Engineer: The target is a Cro/C1-type HTH DNA-binding domain protein.

Target sequence: MYHVDVNKLNGKIAERNTTKEALADAIGINRSTFYRRLKTSTLTIRDIHGICKELSLTANEAVEIFLAA

Starting nanobody sequence: EVQLAESGGGLVEPGGSLRLSCAASGRTFSGAAFGWGRQAPGKQRELVATIGVNGGTNYVDSVKGRFTISRDNAKNTVYLQMNSLKPEDTAVYYCNALRIDADLNPYESWGQGTQVTVSS

Folding the sequences together gives this model.
């Protein structure tokens, strides 16, 4: 249950002119499952990879968002 | 890849303390996040404490105030200080590492585990 920096993630989602719903769709998971995994810190390795690629994160951004705690 | 070796497990009475160590070798210790998971008999393995690249920590409610995760980047070692141990803490404890490479590929590694037994 590595905690995501949700504020930074939300900032990137807005910067890319997209939504959590669209992001969930793009990475192939149900929207309610995505929200639950964010709330309970249960993103899978596959989820993290998909989010990084979909939002075109830099390596530093990915580390700051997903390896925060 | 990161290789992880746990030590410090053992048998302790309720209320006792143990300190687990995780020696990390191979790639990029300072760029990884680490955690301690545990698996009790008949249960799924679950992380109970994590520490991020900059030292931020997180704990599950059942161990808050009793367990402390820490990291020593100079020694490539992660610790779990376990105080006020209870029989329900009995489990195999595993070190975990999570890193993300320059190509945005995440990698997760688990160690071999160390047994902690808290007997009444």

Analyst: The complexes are computed models, and the binding outcomes drawn from them are predictions rather than measurements.

Engineer: Numbering each chain sequentially, the first mutant changes the binder's Gly35 to Thr in CDR1 and Tyr59 to Ile in CDR2. What happens?

Analyst: The Gly35 backbone hydrogen-bonds to target Tyr2, while Tyr59 grazes target Met1. The mutant ranks better and becomes the best design so far. Thr35 only brushes Met1, and Ile59 has no steady contact. Elsewhere, binder Glu108 gains a hydrogen bond to Tyr2 as binder Ala33 and Leu47 stop packing against it. Binder Arg45 now meets Met1, and binder Thr50 shifts from Met1 to target Ala69. The gain may come from this rearrangement, though neither mutation can be credited alone.

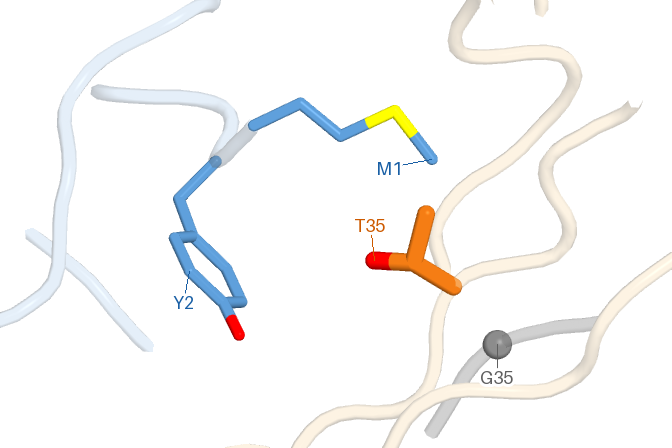
Gly35 to Thr beside target Met1 and Tyr2, with the old residue in gray, the new in orange and the target's in blue. Throughout, dashed lines are the polar contacts of just the one model drawn; a bond that most other predictions lack is treated as absent in the text.

Engineer: Keeping both, what about Thr57 to Arg in CDR2 with Leu104 to His in CDR3?

Analyst: Thr57 only skims target Ala69, whereas Leu104 rests against target Cys52 and Leu57. This mutant ranks far worse and has no reliable modeled placement. A polar ring may suit that hydrophobic patch poorly, although the arginine could also contribute.

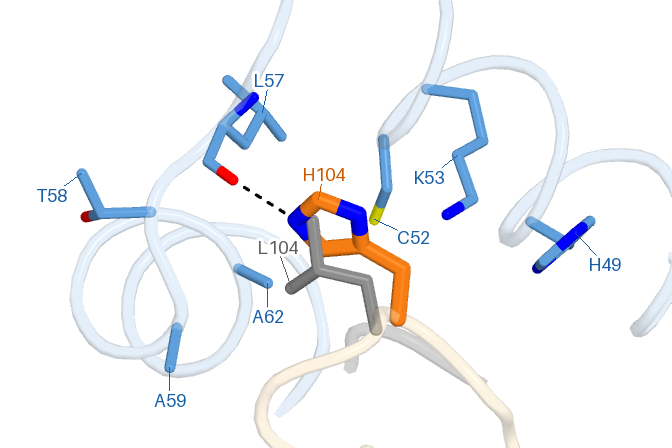
Leu104 to His near target Cys52, Leu57 and Ala59.

Engineer: How do Asn96 to Thr and Pro106 to Ser, both in CDR3, fare?

Analyst: Asn96 packs against target Tyr2 and hydrogen-bonds to it, and Pro106 lies on a target helix at Ile45, Ile48 and His49. Predicted binding is much weaker, and the new contacts are uncertain. Serine gives up proline's nonpolar ring and backbone restraint, a plausible cost that cannot be separated from the change at 96.

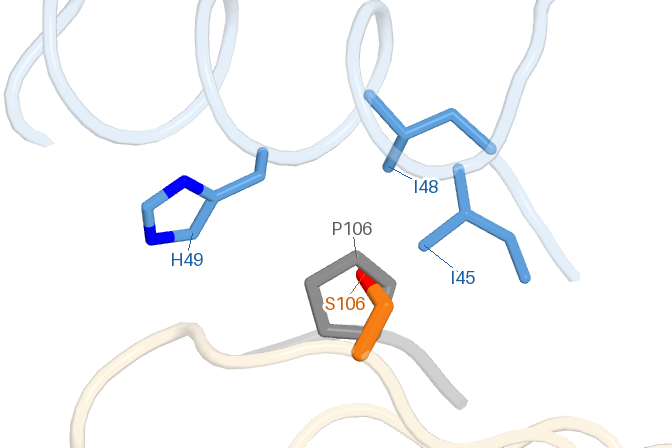
Pro106 to Ser beside target Ile45, Ile48 and His49.

Engineer: And Thr50 to Tyr in CDR2 with Arg99 to Thr in CDR3?

Analyst: Thr50 sits against the target's terminal Ala69, and Arg99 brushes target Leu67. The pair ranks far worse, with no dependable pose. Tyrosine may be too bulky beside the target's tail, but no contacts confirm that.

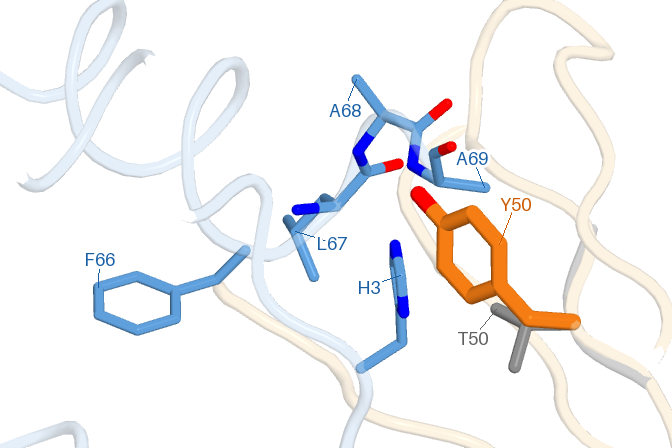
Thr50 to Tyr, overlaid on the earlier design's pose, near target His3, Leu67 and Ala69.

Engineer: What comes of Leu98 to Ala with Pro106 to Glu, both in CDR3?

Analyst: Leu98 bridges target Tyr2 and Leu67, while Pro106 covers target Ile45, Ile48 and His49. The mutant is predicted to bind far more weakly, and its position on the target is unresolved. Alanine removes most of a hydrophobic side chain, and glutamate would bring a charge near two isoleucines. Either could be responsible.

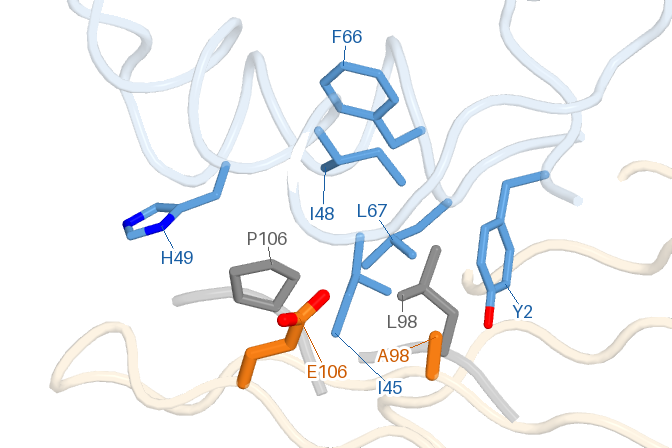
Leu98 to Ala and Pro106 to Glu, overlaid on the earlier pose, with target Tyr2, Ile45, Ile48 and Leu67.

Engineer: What about Thr57 to Ser with Leu98 to Asn?

Analyst: Thr57 hardly reaches target Ala69, while Leu98 contacts target Tyr2 and Leu67. This ranks far worse and yields no trustworthy complex. The serine is a mild change, so the likelier cause is asparagine, which is close to leucine in size but offers a polar amide to a largely nonpolar site.

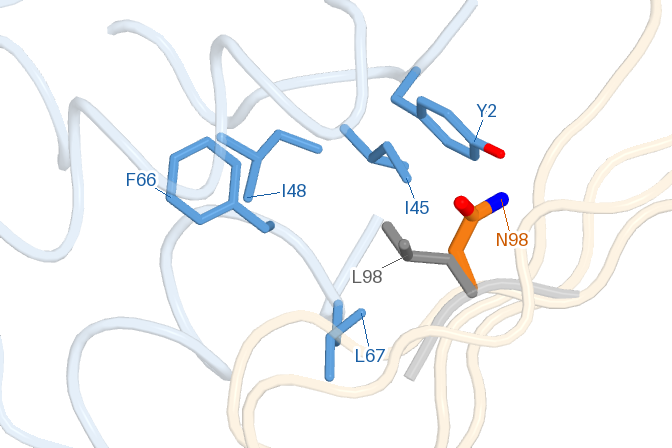
Leu98 to Asn, overlaid on the earlier pose, near target Tyr2, Phe66 and Leu67.

Engineer: How does Val53 to Met in CDR2 do alongside Asn96 to Val?

Analyst: Val53 packs against target Leu67, and their backbones share a hydrogen bond. Asn96 has its hydrogen bond and packing with target Tyr2. The mutant ranks about the same, so neither mutation is kept. Met53 retains both Leu67 interactions and reaches target Val63, while Val96 still packs against Tyr2 without the hydrogen bond. Binder Leu47 and Thr50 pick up target His3, binder Leu98 adds target Ile48, and binder Arg45 leaves target Met1. The Asn96 hydrogen bond seems dispensable here, though the added packing may be offsetting its loss.

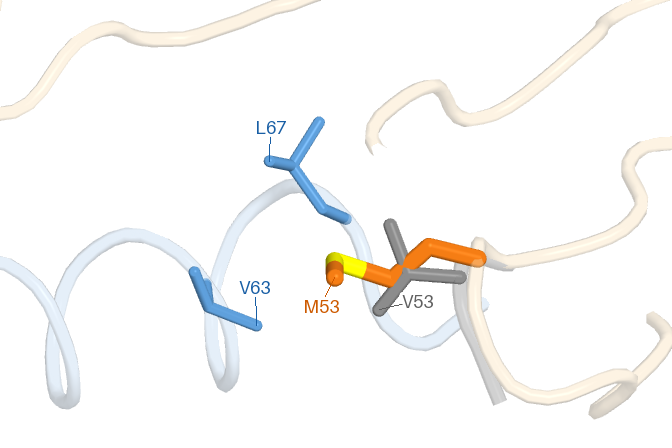
Val53 to Met beside target Val63 and Leu67.

Engineer: And Val53 to Gly with Leu104 to Arg?

Analyst: Val53 holds target Leu67, and Leu104 lies against target Cys52 and Leu57. Binding is predicted to be much weaker, with no clear docking arrangement. Glycine removes side-chain packing and may loosen the backbone, while arginine brings charge to a hydrophobic patch. Both are plausible causes.

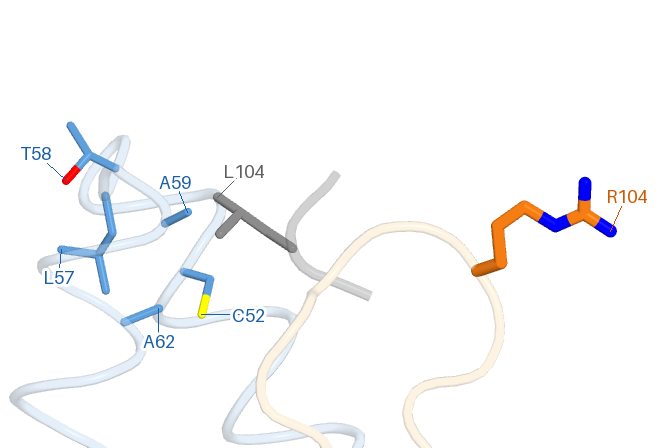
Leu104 to Arg, overlaid on the earlier pose, near target Cys52, Leu57 and Ala62.

Engineer: What happens with Gly52 to Val and Gly56 to Tyr in CDR2?

Analyst: Both glycines lightly touch target Ala68 and Ala69, and Gly52 also grazes target Leu67. The mutant ranks far worse and cannot be placed with confidence. Added side chains may crowd the target's tail or disturb a turn that relies on glycine's flexibility.

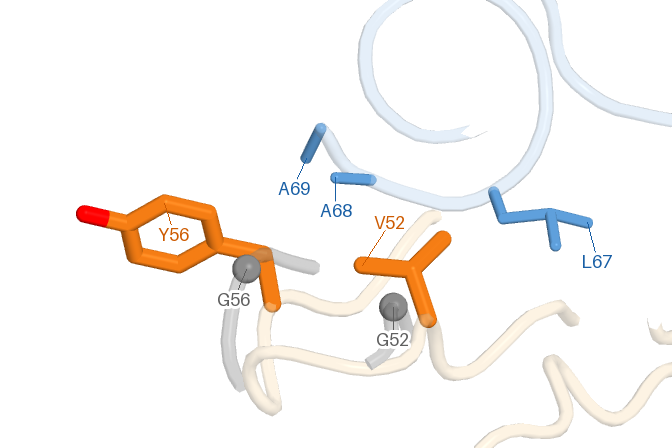
Gly52 to Val and Gly56 to Tyr beside target Leu67, Ala68 and Ala69.

Engineer: How about Arg99 to Ser with Pro106 to Tyr?

Analyst: Arg99 has only a glancing contact with target Leu67, while Pro106 sits on target Ile45, Ile48 and His49. The result ranks far worse, leaving no reliable contacts to read. Tyrosine may not fit where the compact proline does, although losing the arginine could matter too.

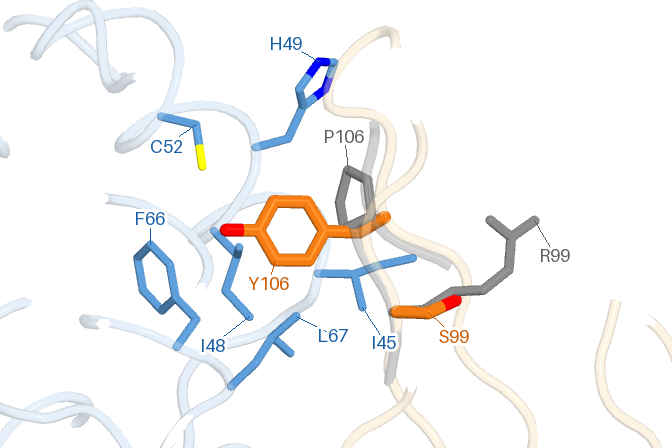
Pro106 to Tyr and Arg99 to Ser, overlaid on the earlier pose, with target Ile45, Ile48, His49 and Leu67.

Engineer: What about Gly31 to Gln in CDR1 with Pro106 to Gly?

Analyst: Gly31 skims target Leu67, and Pro106 has those same helix contacts. This mutant is predicted to bind far more weakly. Gln31 still only skims Leu67, and binder Leu47 gains target Met1, but Gly106 merely brushes target Ile45 and His49 and no longer reaches Ile48. That points to lost proline packing, and perhaps lost rigidity, without clearing the glutamine.

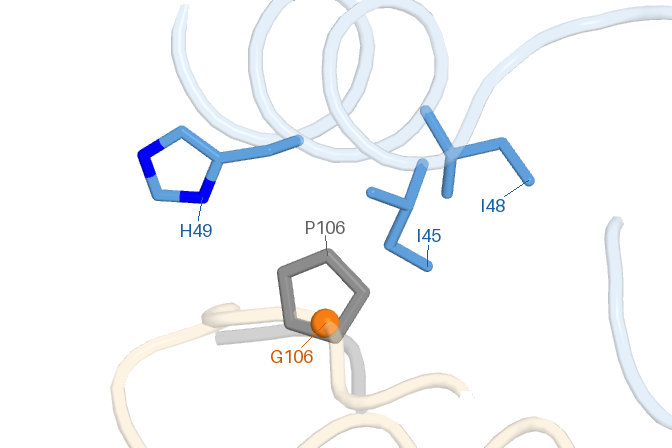
Pro106 to Gly beside target Ile45, Ile48 and His49.

Engineer: And Gly31 to Leu with Thr57 to Tyr?

Analyst: Both old residues are peripheral, with Gly31 grazing target Leu67 and Thr57 grazing target Ala69. The mutant ranks far worse, and no convincing pose emerges. Such faint contacts do not explain so large a drop.

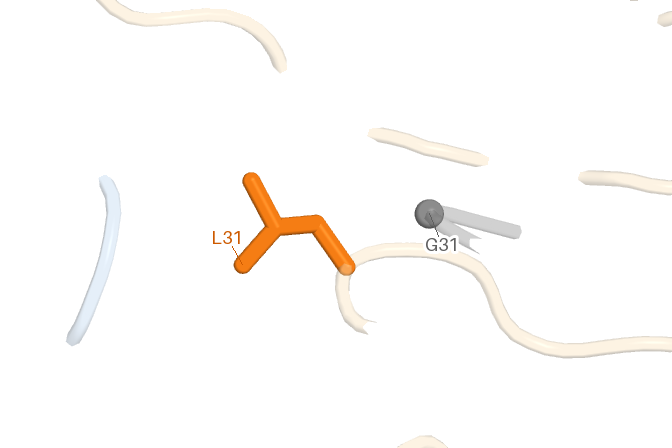
Gly31 to Leu, with no target residue close enough to be drawn.

Engineer: What comes of Asn58 to Tyr in CDR2 with Asn105 to His in CDR3?

Analyst: Asn58 rests against target His3, and Asn105 hydrogen-bonds to target His49. The mutant is predicted to bind more tightly and becomes the best design so far. Tyr58 keeps the His3 contact, His105 only brushes His49, and binder Thr50 stops packing against target Ala69. An aromatic ring may give His3 a broader surface to lie on, but the contacts show no clear gain, and neither mutation is isolated.

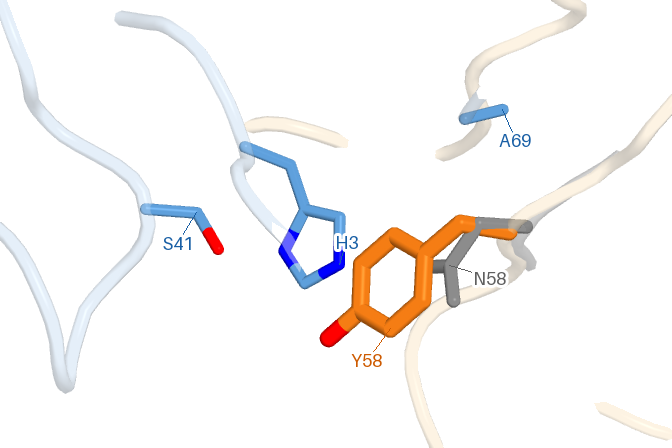
Asn58 to Tyr near target His3, Ser41 and Ala69.

Engineer: From that design, how does Leu98 to Phe fare with the reversion His105 to Asn?

Analyst: Leu98 spans target Tyr2 and Leu67, and His105 lightly touches target His49. This ranks worse. Phe98 keeps both partners and adds target Ile45 and Ile48, while Asn105 grazes His49 without recovering its hydrogen bond. The larger ring may strain the fit despite touching more, or the reversion may undo part of the previous gain.

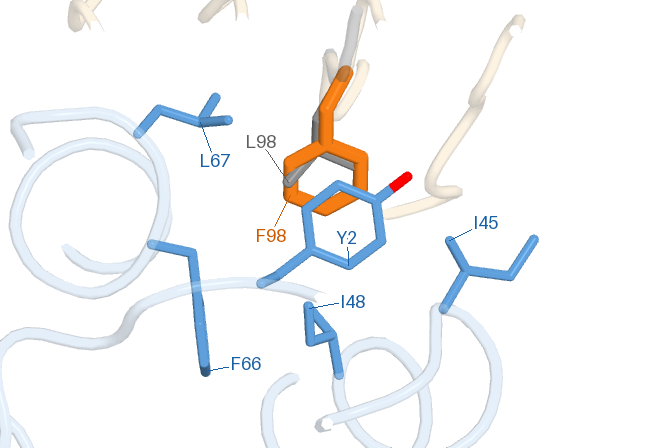
Leu98 to Phe among target Tyr2, Ile45, Ile48 and Leu67.

Engineer: What about Arg99 to Lys with Leu104 to Asn?

Analyst: Arg99 brushes target Leu67, and in this design Leu104 packs against target Cys52. Predicted binding is weaker. Lys99 has no steady contact, and binder Trp110 loses target Met1. Asn104 stays on Cys52 and adds a hydrogen bond to the backbone of target Leu57. That bond may not repay the cost of drawing an amide out of water and giving up leucine's hydrophobic surface, though the lysine may share responsibility.

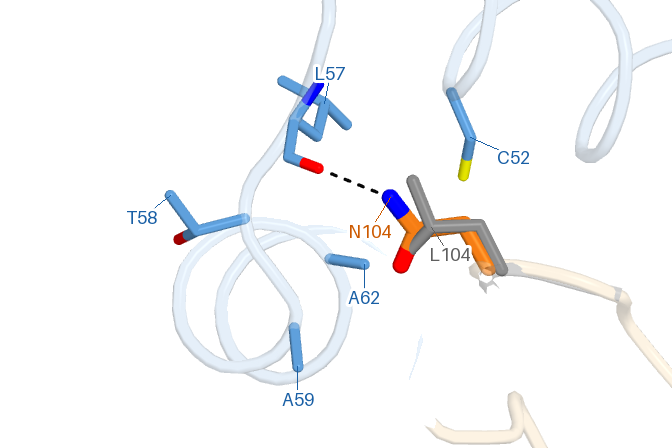
Leu104 to Asn near target Cys52, Leu57 and Ala59.

Engineer: And Tyr58 to Ser with Leu98 to Asn?

Analyst: Tyr58 lies against target His3, and Leu98 against target Tyr2 and Leu67. The mutant ranks far worse, with no credible placement. Asn98 fares badly with two different companion mutations, which strengthens the inference that this position needs a hydrophobic side chain. Losing the ring at 58 may add to the cost.

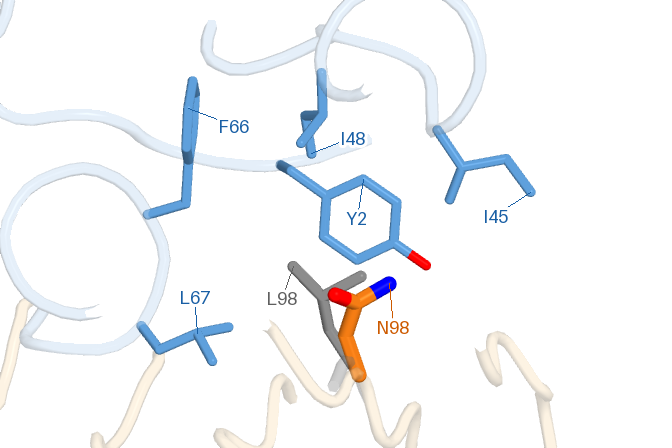
Leu98 to Asn, overlaid on the earlier pose, with target Tyr2, Ile48 and Leu67.

Engineer: How do Val53 to Arg and Pro106 to Ile fare?

Analyst: Val53 has its packing and backbone hydrogen bond with target Leu67, and Pro106 contacts target Ile45, Ile48 and His49. The pair ranks worse. Both new residues preserve those contacts, and Arg53 adds target Val63. However, binder Ile100 loses target Phe66, and binder Leu104 moves from target Cys52 to Ala59. Isoleucine may supply proline's packing without holding CDR3 in the same shape, although an effect of the arginine cannot be excluded.

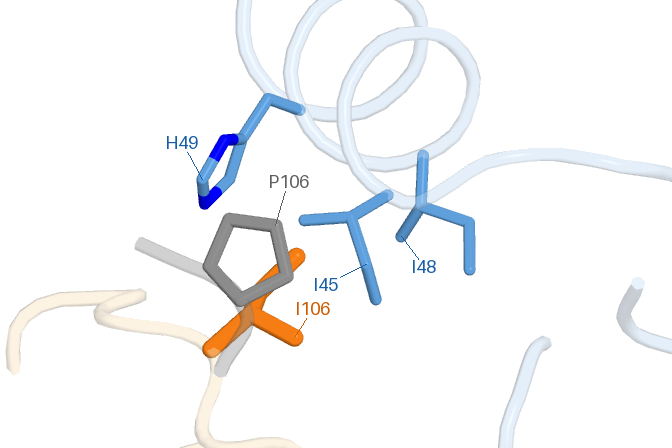
Pro106 to Ile beside target Ile45, Ile48 and His49.

Engineer: Which design is best overall?

Analyst: It is the one carrying Gly35 to Thr, Asn58 to Tyr, Tyr59 to Ile and Asn105 to His. It ranks better than the start, and its interface is predicted with confidence.

Final sequence: EVQLAESGGGLVEPGGSLRLSCAASGRTFSGAAFTWGRQAPGKQRELVATIGVNGGTYIVDSVKGRFTISRDNAKNTVYLQMNSLKPEDTAVYYCNALRIDADLHPYESWGQGTQVTVSS

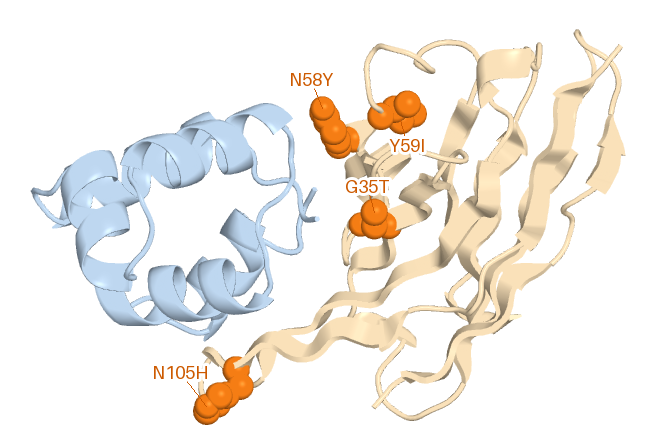
The final complex, with the target in pale blue, the binder in pale orange and the side chains that differ from the start as orange spheres.

Engineer: What does this target want from a binder?

Analyst: The predictions favor a largely hydrophobic CDR3 surface, with Leu98 on target Tyr2 and Leu67, Ile100 on target Ala62, Phe66 and Leu67, Leu104 on target Cys52, and Pro106 on target Ile45, Ile48 and His49. Medium aliphatic side chains appear to suit 98 and 104, and every mutant replacing the proline at 106 ranks lower.

The favored design also holds both ends of the target chain. Binder Asn96 and Glu108 hydrogen-bond to target Tyr2, framework Arg45 and Trp110 meet target Met1, and binder Leu47 and the aromatic Tyr58 meet target His3. At the other end, binder Ala33 and Val53 pack against target Leu67. The backbone hydrogen bond from 53 survives with longer side chains too.

Because the mutations come in pairs, single-position preferences remain inferences. Still, the predictions argue against small or polar residues at 98, polar or charged ones at 104, and added bulk at 50, 52 and 56 beside the target's tail. They favor preserving the nonpolar fit of CDR3 over simply adding contacts or hydrogen bonds.